# Side-chain chemistry of a nanobody against an HPF/RaiA family protein

A binder at this site must cover exposed hydrophobic side chains while accommodating the arginines and aspartates interspersed among them. The surface is largely helical and belongs to an HPF/RaiA family ribosome-associated protein from Burkholderiales. All structures and outcomes below are computed predictions, plausible but not verified by measurement.

Target sequence: MQVLFKPRHPQAIDLREMTERRVRFVLRRLGQTIPRAEIQMSDVNGPRGGADKRCQVALHTDGLRPVVVSSAAGDWRTALDDALARAARFLLRLRRRSTDSRRLRQRPIQYEL

Starting nanobody (VHH): QVQLQESGGGLVQAGGSLRLSCAASGSDFIFPRMGWYRQAPGKLRELVAAIGFLGFTTYADSVKGRFTISRDNAKNTVYLQMNSLKAEDTAVYYCNARDNGGDRYRNYWGQGTQVTVSS

Structure prediction before any mutation:
Amino acid sequence: MQVLFKPRHPQAIDLREMTERRVRFVLRRLGQTIPRAEIQMSDVNGPRGGADKRCQVALHTDGLRPVVVSSAAGDWRTALDDALARAARFLLRLRRRSTDSRRLRQRPIQYEL
Amino acid sequence: QVQLQESGGGLVQAGGSLRLSCAASGSDFIFPRMGWYRQAPGKLRELVAAIGFLGFTTYADSVKGRFTISRDNAKNTVYLQMNSLKAEDTAVYYCNARDNGGDRYRNYWGQGTQVTVSS
């Protein structure tokens, strides 16, 4: 599994090793094959004292559209926790619906982020 | 709809151990934060331990070194290993699962499981 880390802020650069190690570890134990994950960390211009650290997670799989989720928090580790968990949840739901739609019992559901 | 089911509570002698489990129904529901709270009679509910999706943990000072929280993300299950139990650990223990951010803030609680530590 490939993990691509994209720091968009100087203070995020030092998070590369932790991010790549922890994301790979967690996703490998999810029971799903995820060939590539992309993690982007940025600082959004927000209100003073707000949730200004943004993390975007993109999960790429064979045969499915990529799942892309963003979260903001007071620090990048919290934003990553949230974005990664939400992205994994959407991926599992998407795979279940793809399996169910082969039975022609339900309309396909498109994700909105 | 998410439901949290606790198990593993009971009566134990001081110095003993228990392991609590909490499973989220609908095994495709993943939460950024899961944890355990407890409430003794006449006291406010307090955090015992929490764990993030990346596995980082937080413990109340009163349980550090004795309790260990873990999670299995594939099973949507959180565990609390409770060692060296004391009478003051007697409480109802509640499983908690949270979403942080996104379209809705979701915060779910289990029904609670009784832990009783006898002298």

Numbering is sequential along each chain and follows no antibody scheme. In the starting design, binder F53, L54 and F56 of CDR2 lie against the target helices that carry R22 and D81. Binder D28, F29, I30 and P32 of CDR1 mainly follow the target from D82 to R96. In CDR3, binder D99 forms a salt bridge with target R89, while binder R106 sits near the like charges of target R89 and R93.

Each mutant is built on and compared with the template, meaning the best design so far. All mutations are in the binder.

## 1. F56->Y

Binder F56 in CDR2 rests against target M18, R22 and R77. Tyrosine here is predicted to weaken binding greatly, and the starting design remains the template. The mutant has no reliable pose. Since tyrosine adds only a hydroxyl, that group may lack either room or a hydrogen-bond partner.

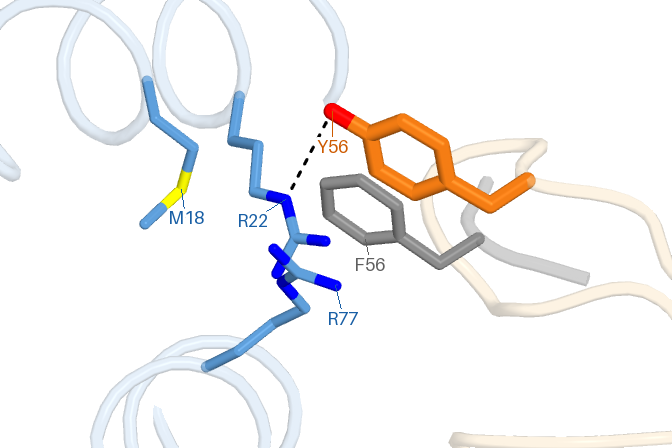
F56->Y, with the old side chain in gray, the new one in orange and target M18, R22 and R77 in blue. Dashes in these pictures mark polar contacts in a single prediction; the text goes by what most predictions agree on, which may be fewer bonds.

## 2. F31->M

Binder F31 in CDR1 only grazes target A85. The methionine mutant is nevertheless inferior by the score and is dropped. Its placement is uncertain, and the faint original contact does not explain the loss. The aromatic ring may help to shape CDR1.

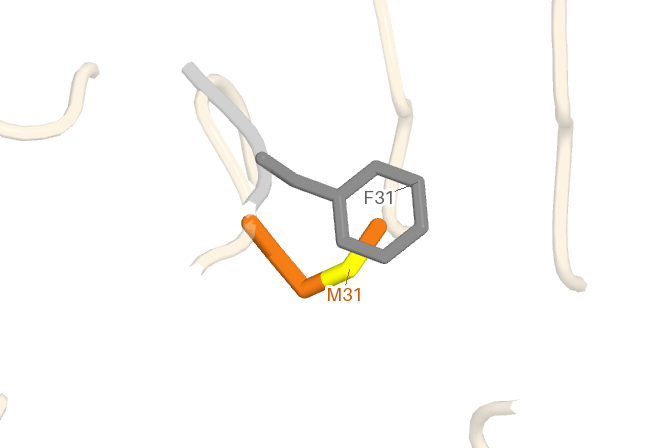
F31->M, with no target residue close enough to be drawn.

## 3. F31->L

The same binder F31, at the margin of target A85, now becomes leucine. Predicted affinity falls sharply, so phenylalanine stays. No dependable pose emerges. Both leucine and methionine are hydrophobic, which suggests that the size or flatness of the ring matters beyond its nonpolar character.

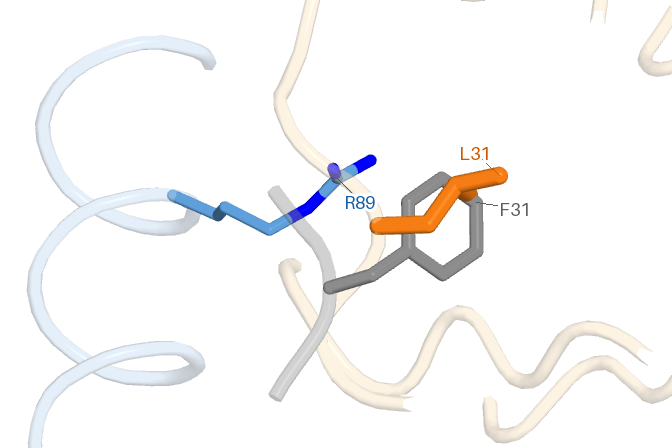
F31->L, shown with target R89.

## 4. L54->H

Binder L54 in CDR2 contacts target R22, L80 and D81, and forms backbone hydrogen bonds with R22 and D81. Histidine is predicted to destabilize the complex severely and is not kept. The mutant cannot be placed with confidence. A polar, planar ring probably fits poorly where an aliphatic side chain lies against the helices.

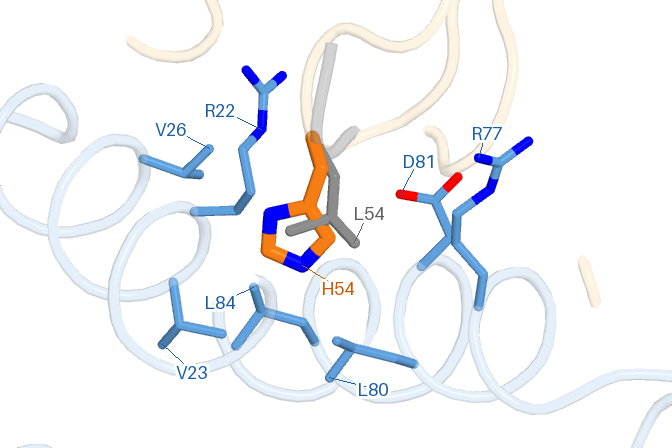
L54->H laid onto the template's pose, among target R22, V23, V26, L80, D81 and L84.

## 5. N100->R

Binder N100 in CDR3 makes only glancing contact with target D82. Arginine is expected to help, and this mutant becomes the template.

Binder R100 just reaches target D82 and R86. Elsewhere, binder L54 gains contact with target V26, and binder R106 is no longer close to the like charge of target R93. The benefit may combine attraction to the aspartate with better packing and less repulsion at these other positions.

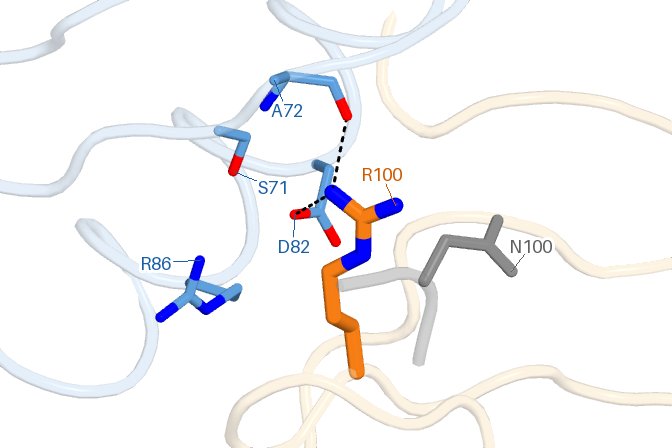
N100->R, shown with target S71, A72, D82 and R86.

## 6. P32->I

Binder P32 in CDR1 sits against target D82 and A85. With isoleucine, predicted affinity rises, and the template now carries P32->I/N100->R.

The pose shifts, leaving binder I32 only brushing target R89. Binder D28 trades its salt bridge with target R96 for packing and a salt bridge with target R89. Binder F31 settles onto target A85, while binder I30 leaves target A85 and A88. Because isoleucine itself touches so little, the gain probably comes from reseating CDR1 once proline no longer constrains the backbone.

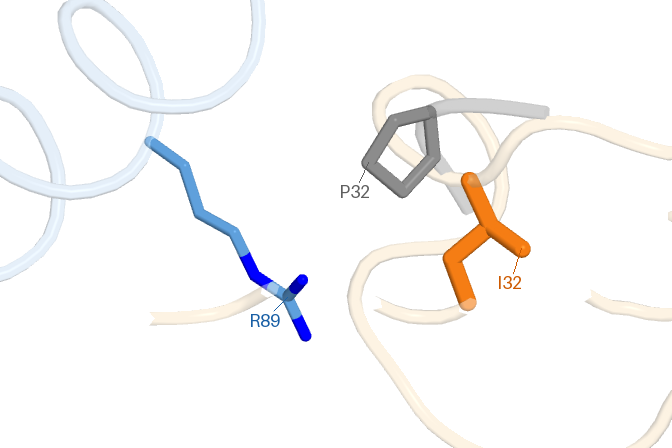
P32->I beside target R89, with the previous binder laid onto the new pose.

## 7. F56->Y

In the shifted template, binder F56 still meets target M18, R22 and R77, and tyrosine is introduced again. The mutant is far inferior by the score and is discarded. Its binding geometry is unresolved. The same result in two backgrounds suggests that the difficulty with the hydroxyl is local to this position.

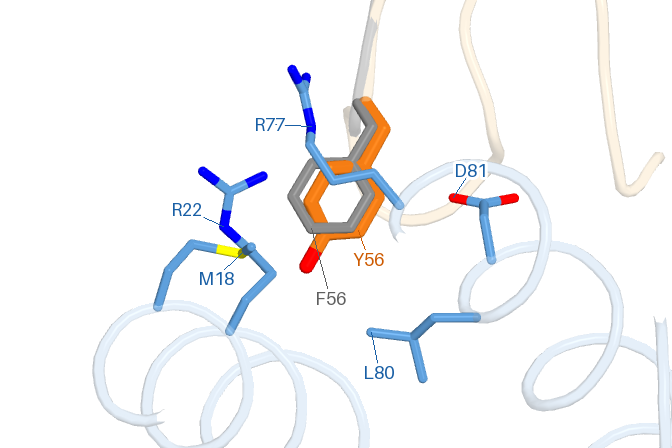
F56->Y laid onto the template's pose, near target M18, R22, R77, L80 and D81.

## 8. F53->L

Binder F53 in CDR2 covers target V26, L30, L84, A85 and A88, and makes a backbone hydrogen bond with target D81. Leucine is expected to hurt badly, and the template stands. No trustworthy pose is found. The small alanines leave a broad nonpolar patch that a phenyl ring probably fills more completely than leucine can.

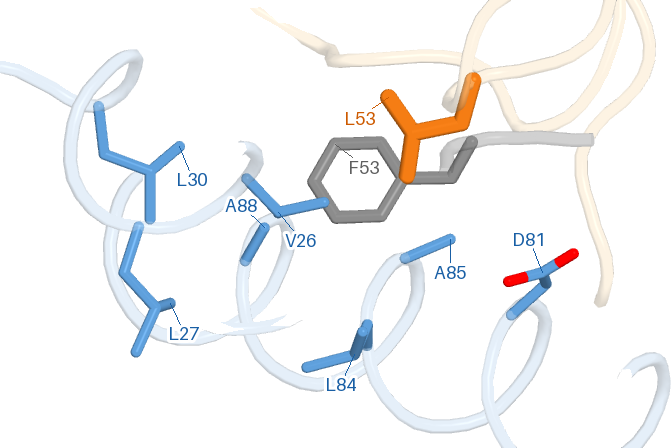
F53->L, surrounded by target V26, L27, L30, L84, A85 and A88.

## 9. R33->N

Binder R33 in CDR1 has only slight contact with target T78. Asparagine is predicted to weaken binding markedly and is rejected. The mutant lacks a well-defined pose, and the original contact is too light to account for this. Arginine may supply useful positive charge near target D81 and D82, or support the binder's own loops.

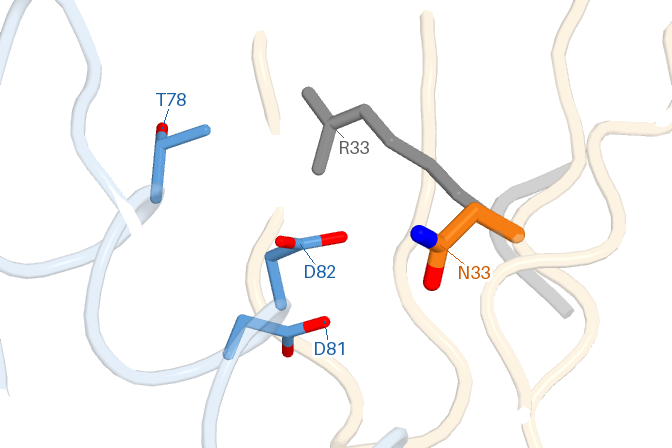
R33->N laid onto the template's pose, with target T78, D81 and D82.

## 10. F53->R

Arginine replaces binder F53 over the patch formed by target V26, L30, L84, A85 and A88. Predicted affinity falls steeply, and F53 is retained. New contacts cannot be assigned reliably. As with leucine, the ring's fit is presumably lost, and arginine also brings a charge that is costly to bury against hydrocarbon.

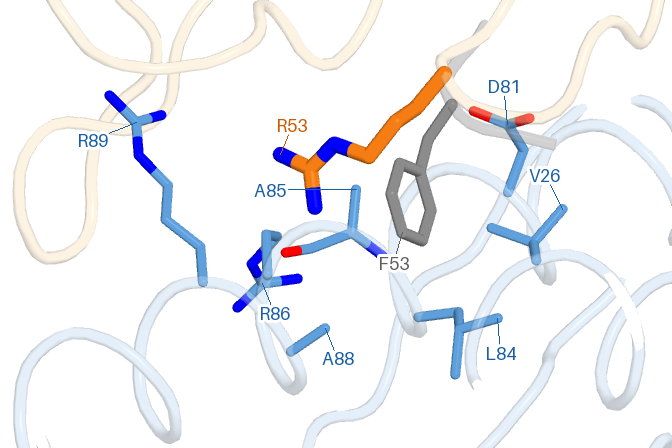
F53->R laid onto the template's pose, near target V26, L84, A85, R86, A88 and R89.

## 11. D99->W

Binder D99 in CDR3 forms a salt bridge with target R89. Tryptophan is predicted to destabilize the complex greatly, so the aspartate remains. The model settles on no convincing arrangement. Loss of the charge pair is a likely cause, although this mutation cannot separate that from crowding by the large indole.

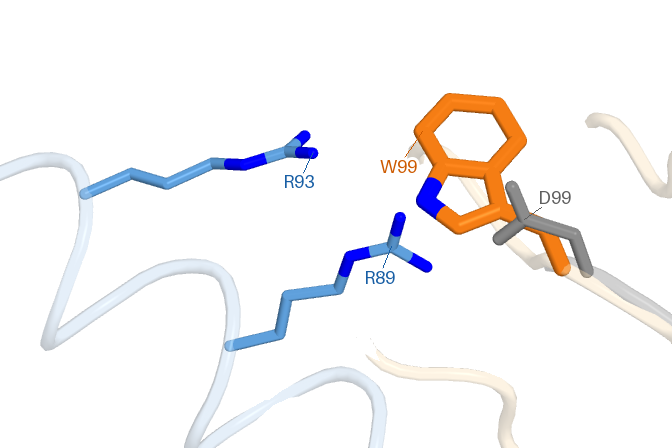
D99->W laid onto the template's pose, beside target R89 and R93.

## 12. G102->Y

Binder G102 in CDR3 lies just within reach of target R86. With tyrosine, predicted affinity is essentially unchanged, and the template keeps glycine. Binder Y102 lies against target V69 and F90, and binder F31 gains contact with target L30. The loop evidently has room for a ring, but the added packing may be offset by the loss of glycine's backbone freedom.

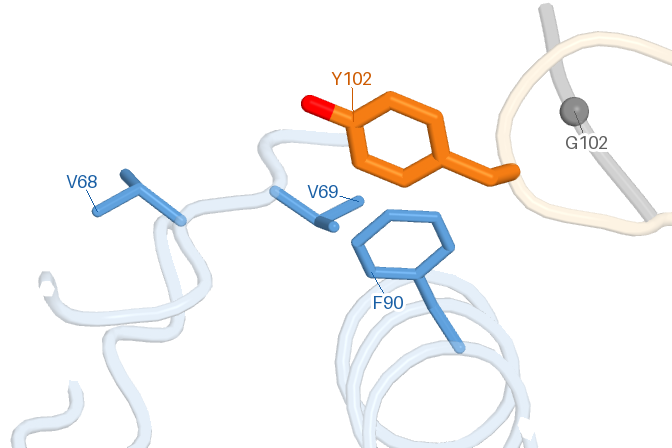
G102->Y, shown with target V68, V69 and F90.

## 13. L54->Q

Binder L54 now nestles among target R22, V23, V26, L80, D81 and L84, with its backbone hydrogen bonds intact. The glutamine mutant is far inferior by the score and is set aside. Its position on the target is uncertain. Like histidine, glutamine probably gives up favorable interactions with water on entering this largely nonpolar pocket.

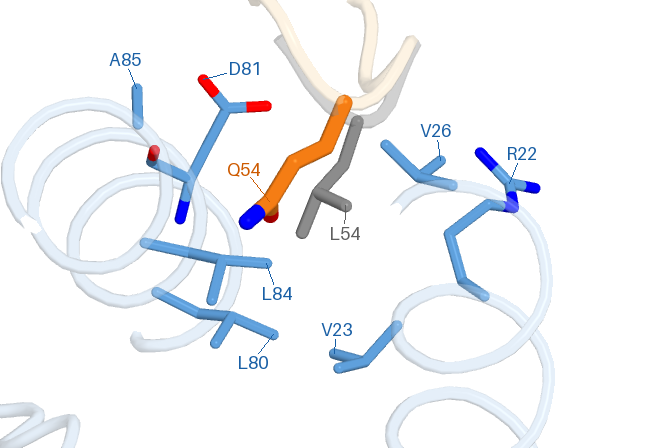
L54->Q laid onto the template's pose, among target R22, V23, V26, L80, D81 and L84.

## 14. G52->K

Binder G52 in CDR2 makes marginal contact with target D81. Lysine is expected to hurt severely and is not adopted. No credible pose results. Although lysine could in principle pair with the aspartate, a long side chain here may obstruct the close approach that lets binder F53 and L54 make their backbone hydrogen bonds.

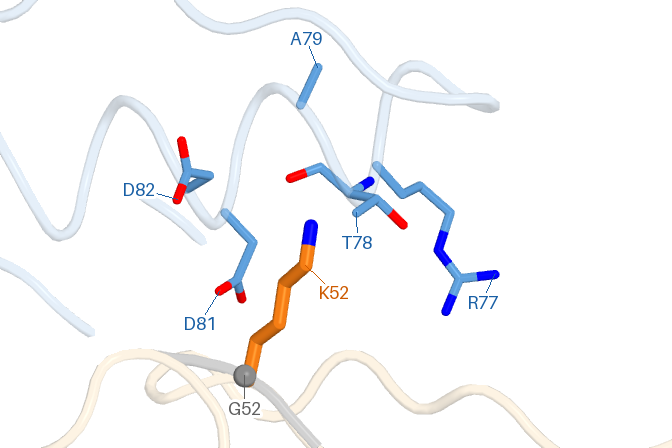
G52->K laid onto the template's pose, near target R77, T78, D81 and D82.

## 15. G101->D

Binder G101 in CDR3 lightly touches target R89. Aspartate is predicted to strengthen binding, and the template becomes P32->I/N100->R/G101->D.

Binder D101 lies against target R89 and forms a salt bridge with target R93, while binder F31 loses contact with target L92. The two arginines are about one helical turn apart and create a concentrated positive patch. A carboxylate beside them probably gains more than the lost contact costs.

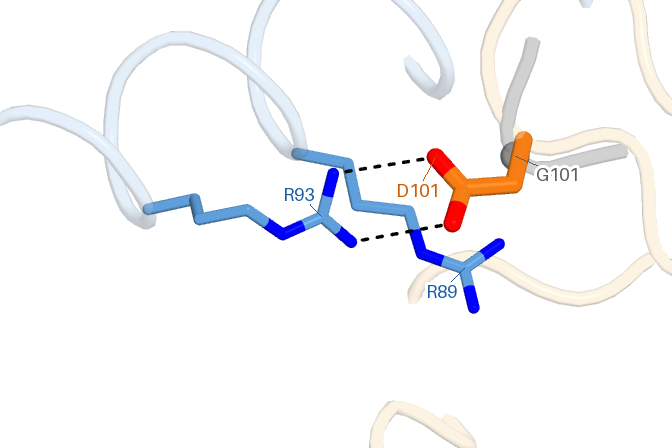
G101->D, shown with target R89 and R93.

## 16. R33->L

Binder R33 skims target T78 and D81 in this template. Leucine makes predicted affinity fall a long way, and arginine is kept. The mutant has no secure placement, and direct contacts again explain little. Neither a polar nor a hydrophobic neutral residue substitutes, which points to arginine's charge or length.

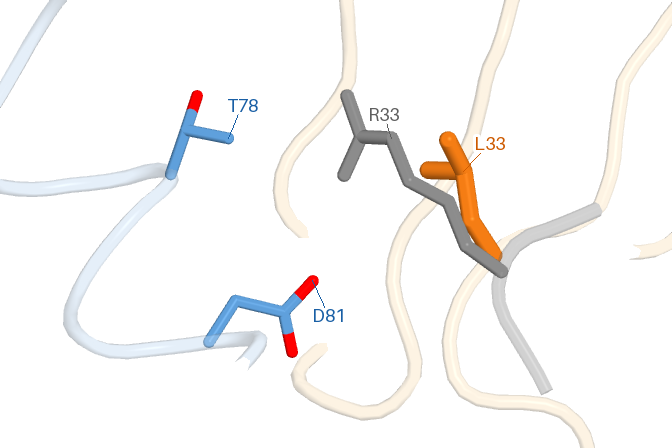
R33->L, shown with target T78 and D81.

## 17. F56->L

Binder F56, still against target M18, R22 and R77, becomes leucine. The mutation is predicted to weaken binding substantially and is not carried forward. The resulting pose is unreliable. Together with the tyrosine results, this suggests a close fit for a flat, unsubstituted ring among the methionine and arginine side chains.

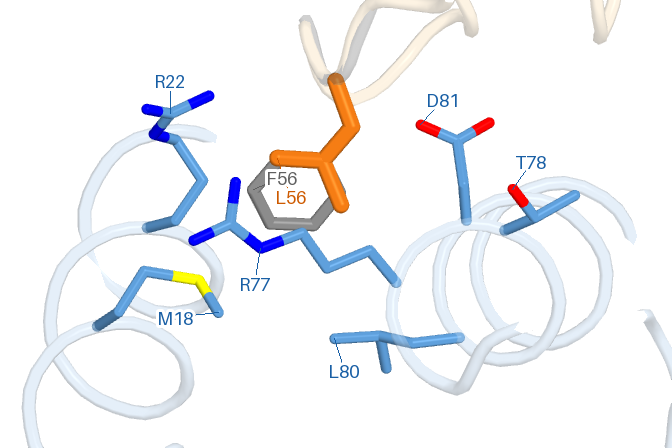
F56->L laid onto the template's pose, near target M18, R22, R77 and L80.

## 18. L54->N

Asparagine replaces binder L54 in the pocket lined by target V23, V26, L80 and L84 and flanked by target R22 and D81. It is predicted to destabilize the complex strongly, leaving the template as it is. No firm pose is obtained. Asparagine resembles leucine in branching, so polarity is the likeliest problem, as it is for histidine and glutamine.

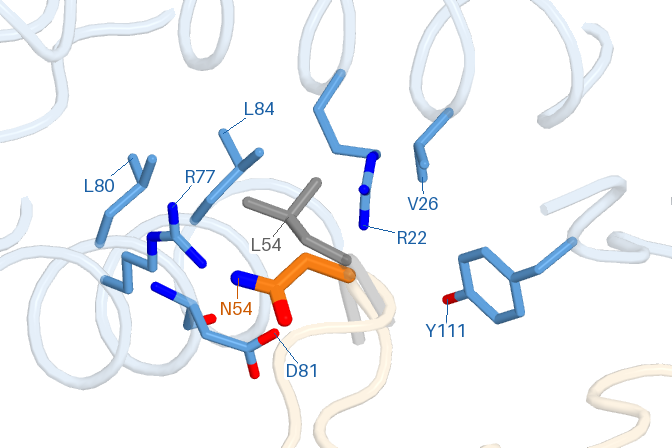
L54->N laid onto the template's pose, among target R22, V26, L80, D81, L84 and Y111.

## 19. D103->E

Binder D103 in CDR3 has no persistent contact with the target. The glutamate mutant is about level with the template by the score and is not retained. Its longer side chain forms a salt bridge with target R86. That pairing may be too exposed to water, or too costly in side-chain freedom, to give a net gain.

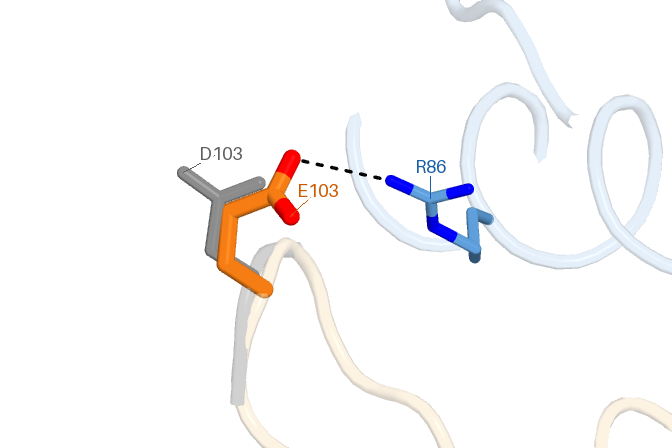
D103->E, shown with target R86.

## The resulting design and what the target favors

The best design is P32->I/N100->R/G101->D. It is far superior to the starting nanobody by the score, and its interface is modelled with confidence.

Final sequence: QVQLQESGGGLVQAGGSLRLSCAASGSDFIFIRMGWYRQAPGKLRELVAAIGFLGFTTYADSVKGRFTISRDNAKNTVYLQMNSLKAEDTAVYYCNARDRDGDRYRNYWGQGTQVTVSS

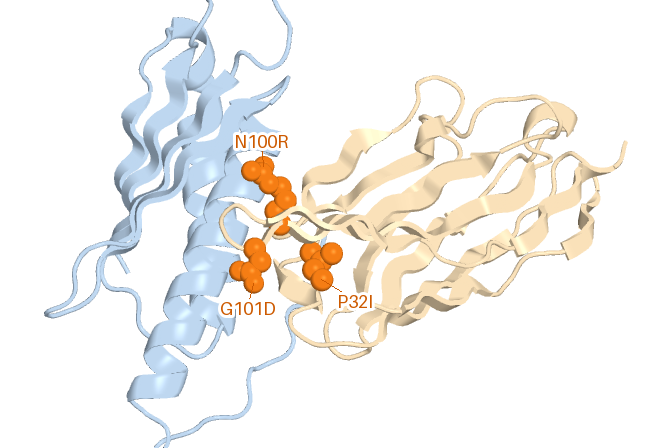
The whole final complex, with the target in pale blue, the binder in pale orange and the side chains introduced by P32->I/N100->R/G101->D as orange spheres.

The predictions favor a closely fitted hydrophobic CDR2. Binder F53 covers target V26, L27, L30, L84, A85 and A88, binder L54 fills the adjoining pocket, and binder F56 meets target M18, R22 and R77. Backbone hydrogen bonds with target R22, D81 and Y111 accompany this packing. Among the residues tried, phenylalanine is preferred at binder positions 53 and 56, leucine at 54 and glycine at 52.

Around this core, the predictions favor complementary charge. Binder D28, D99 and D101 gather around target R89 and R93, while binder R100 pairs with target D82 despite the nearby target R86. In CDR1, they favor an aromatic F31, which ends up against target A85, A88 and R89, along with isoleucine over proline at 32 and arginine at 33.

The changes to avoid in the binder, by these predictions, are polar side chains at 54, leucine in place of the interface phenylalanines, a hydroxyl at 56, long basic residues at 52 or 53, neutral replacements for R33 and tryptophan in place of D99. Lightly contacting residues are not necessarily free to change, and the extra peripheral contacts at binder positions 102 and 103 bring no clear gain in predicted affinity.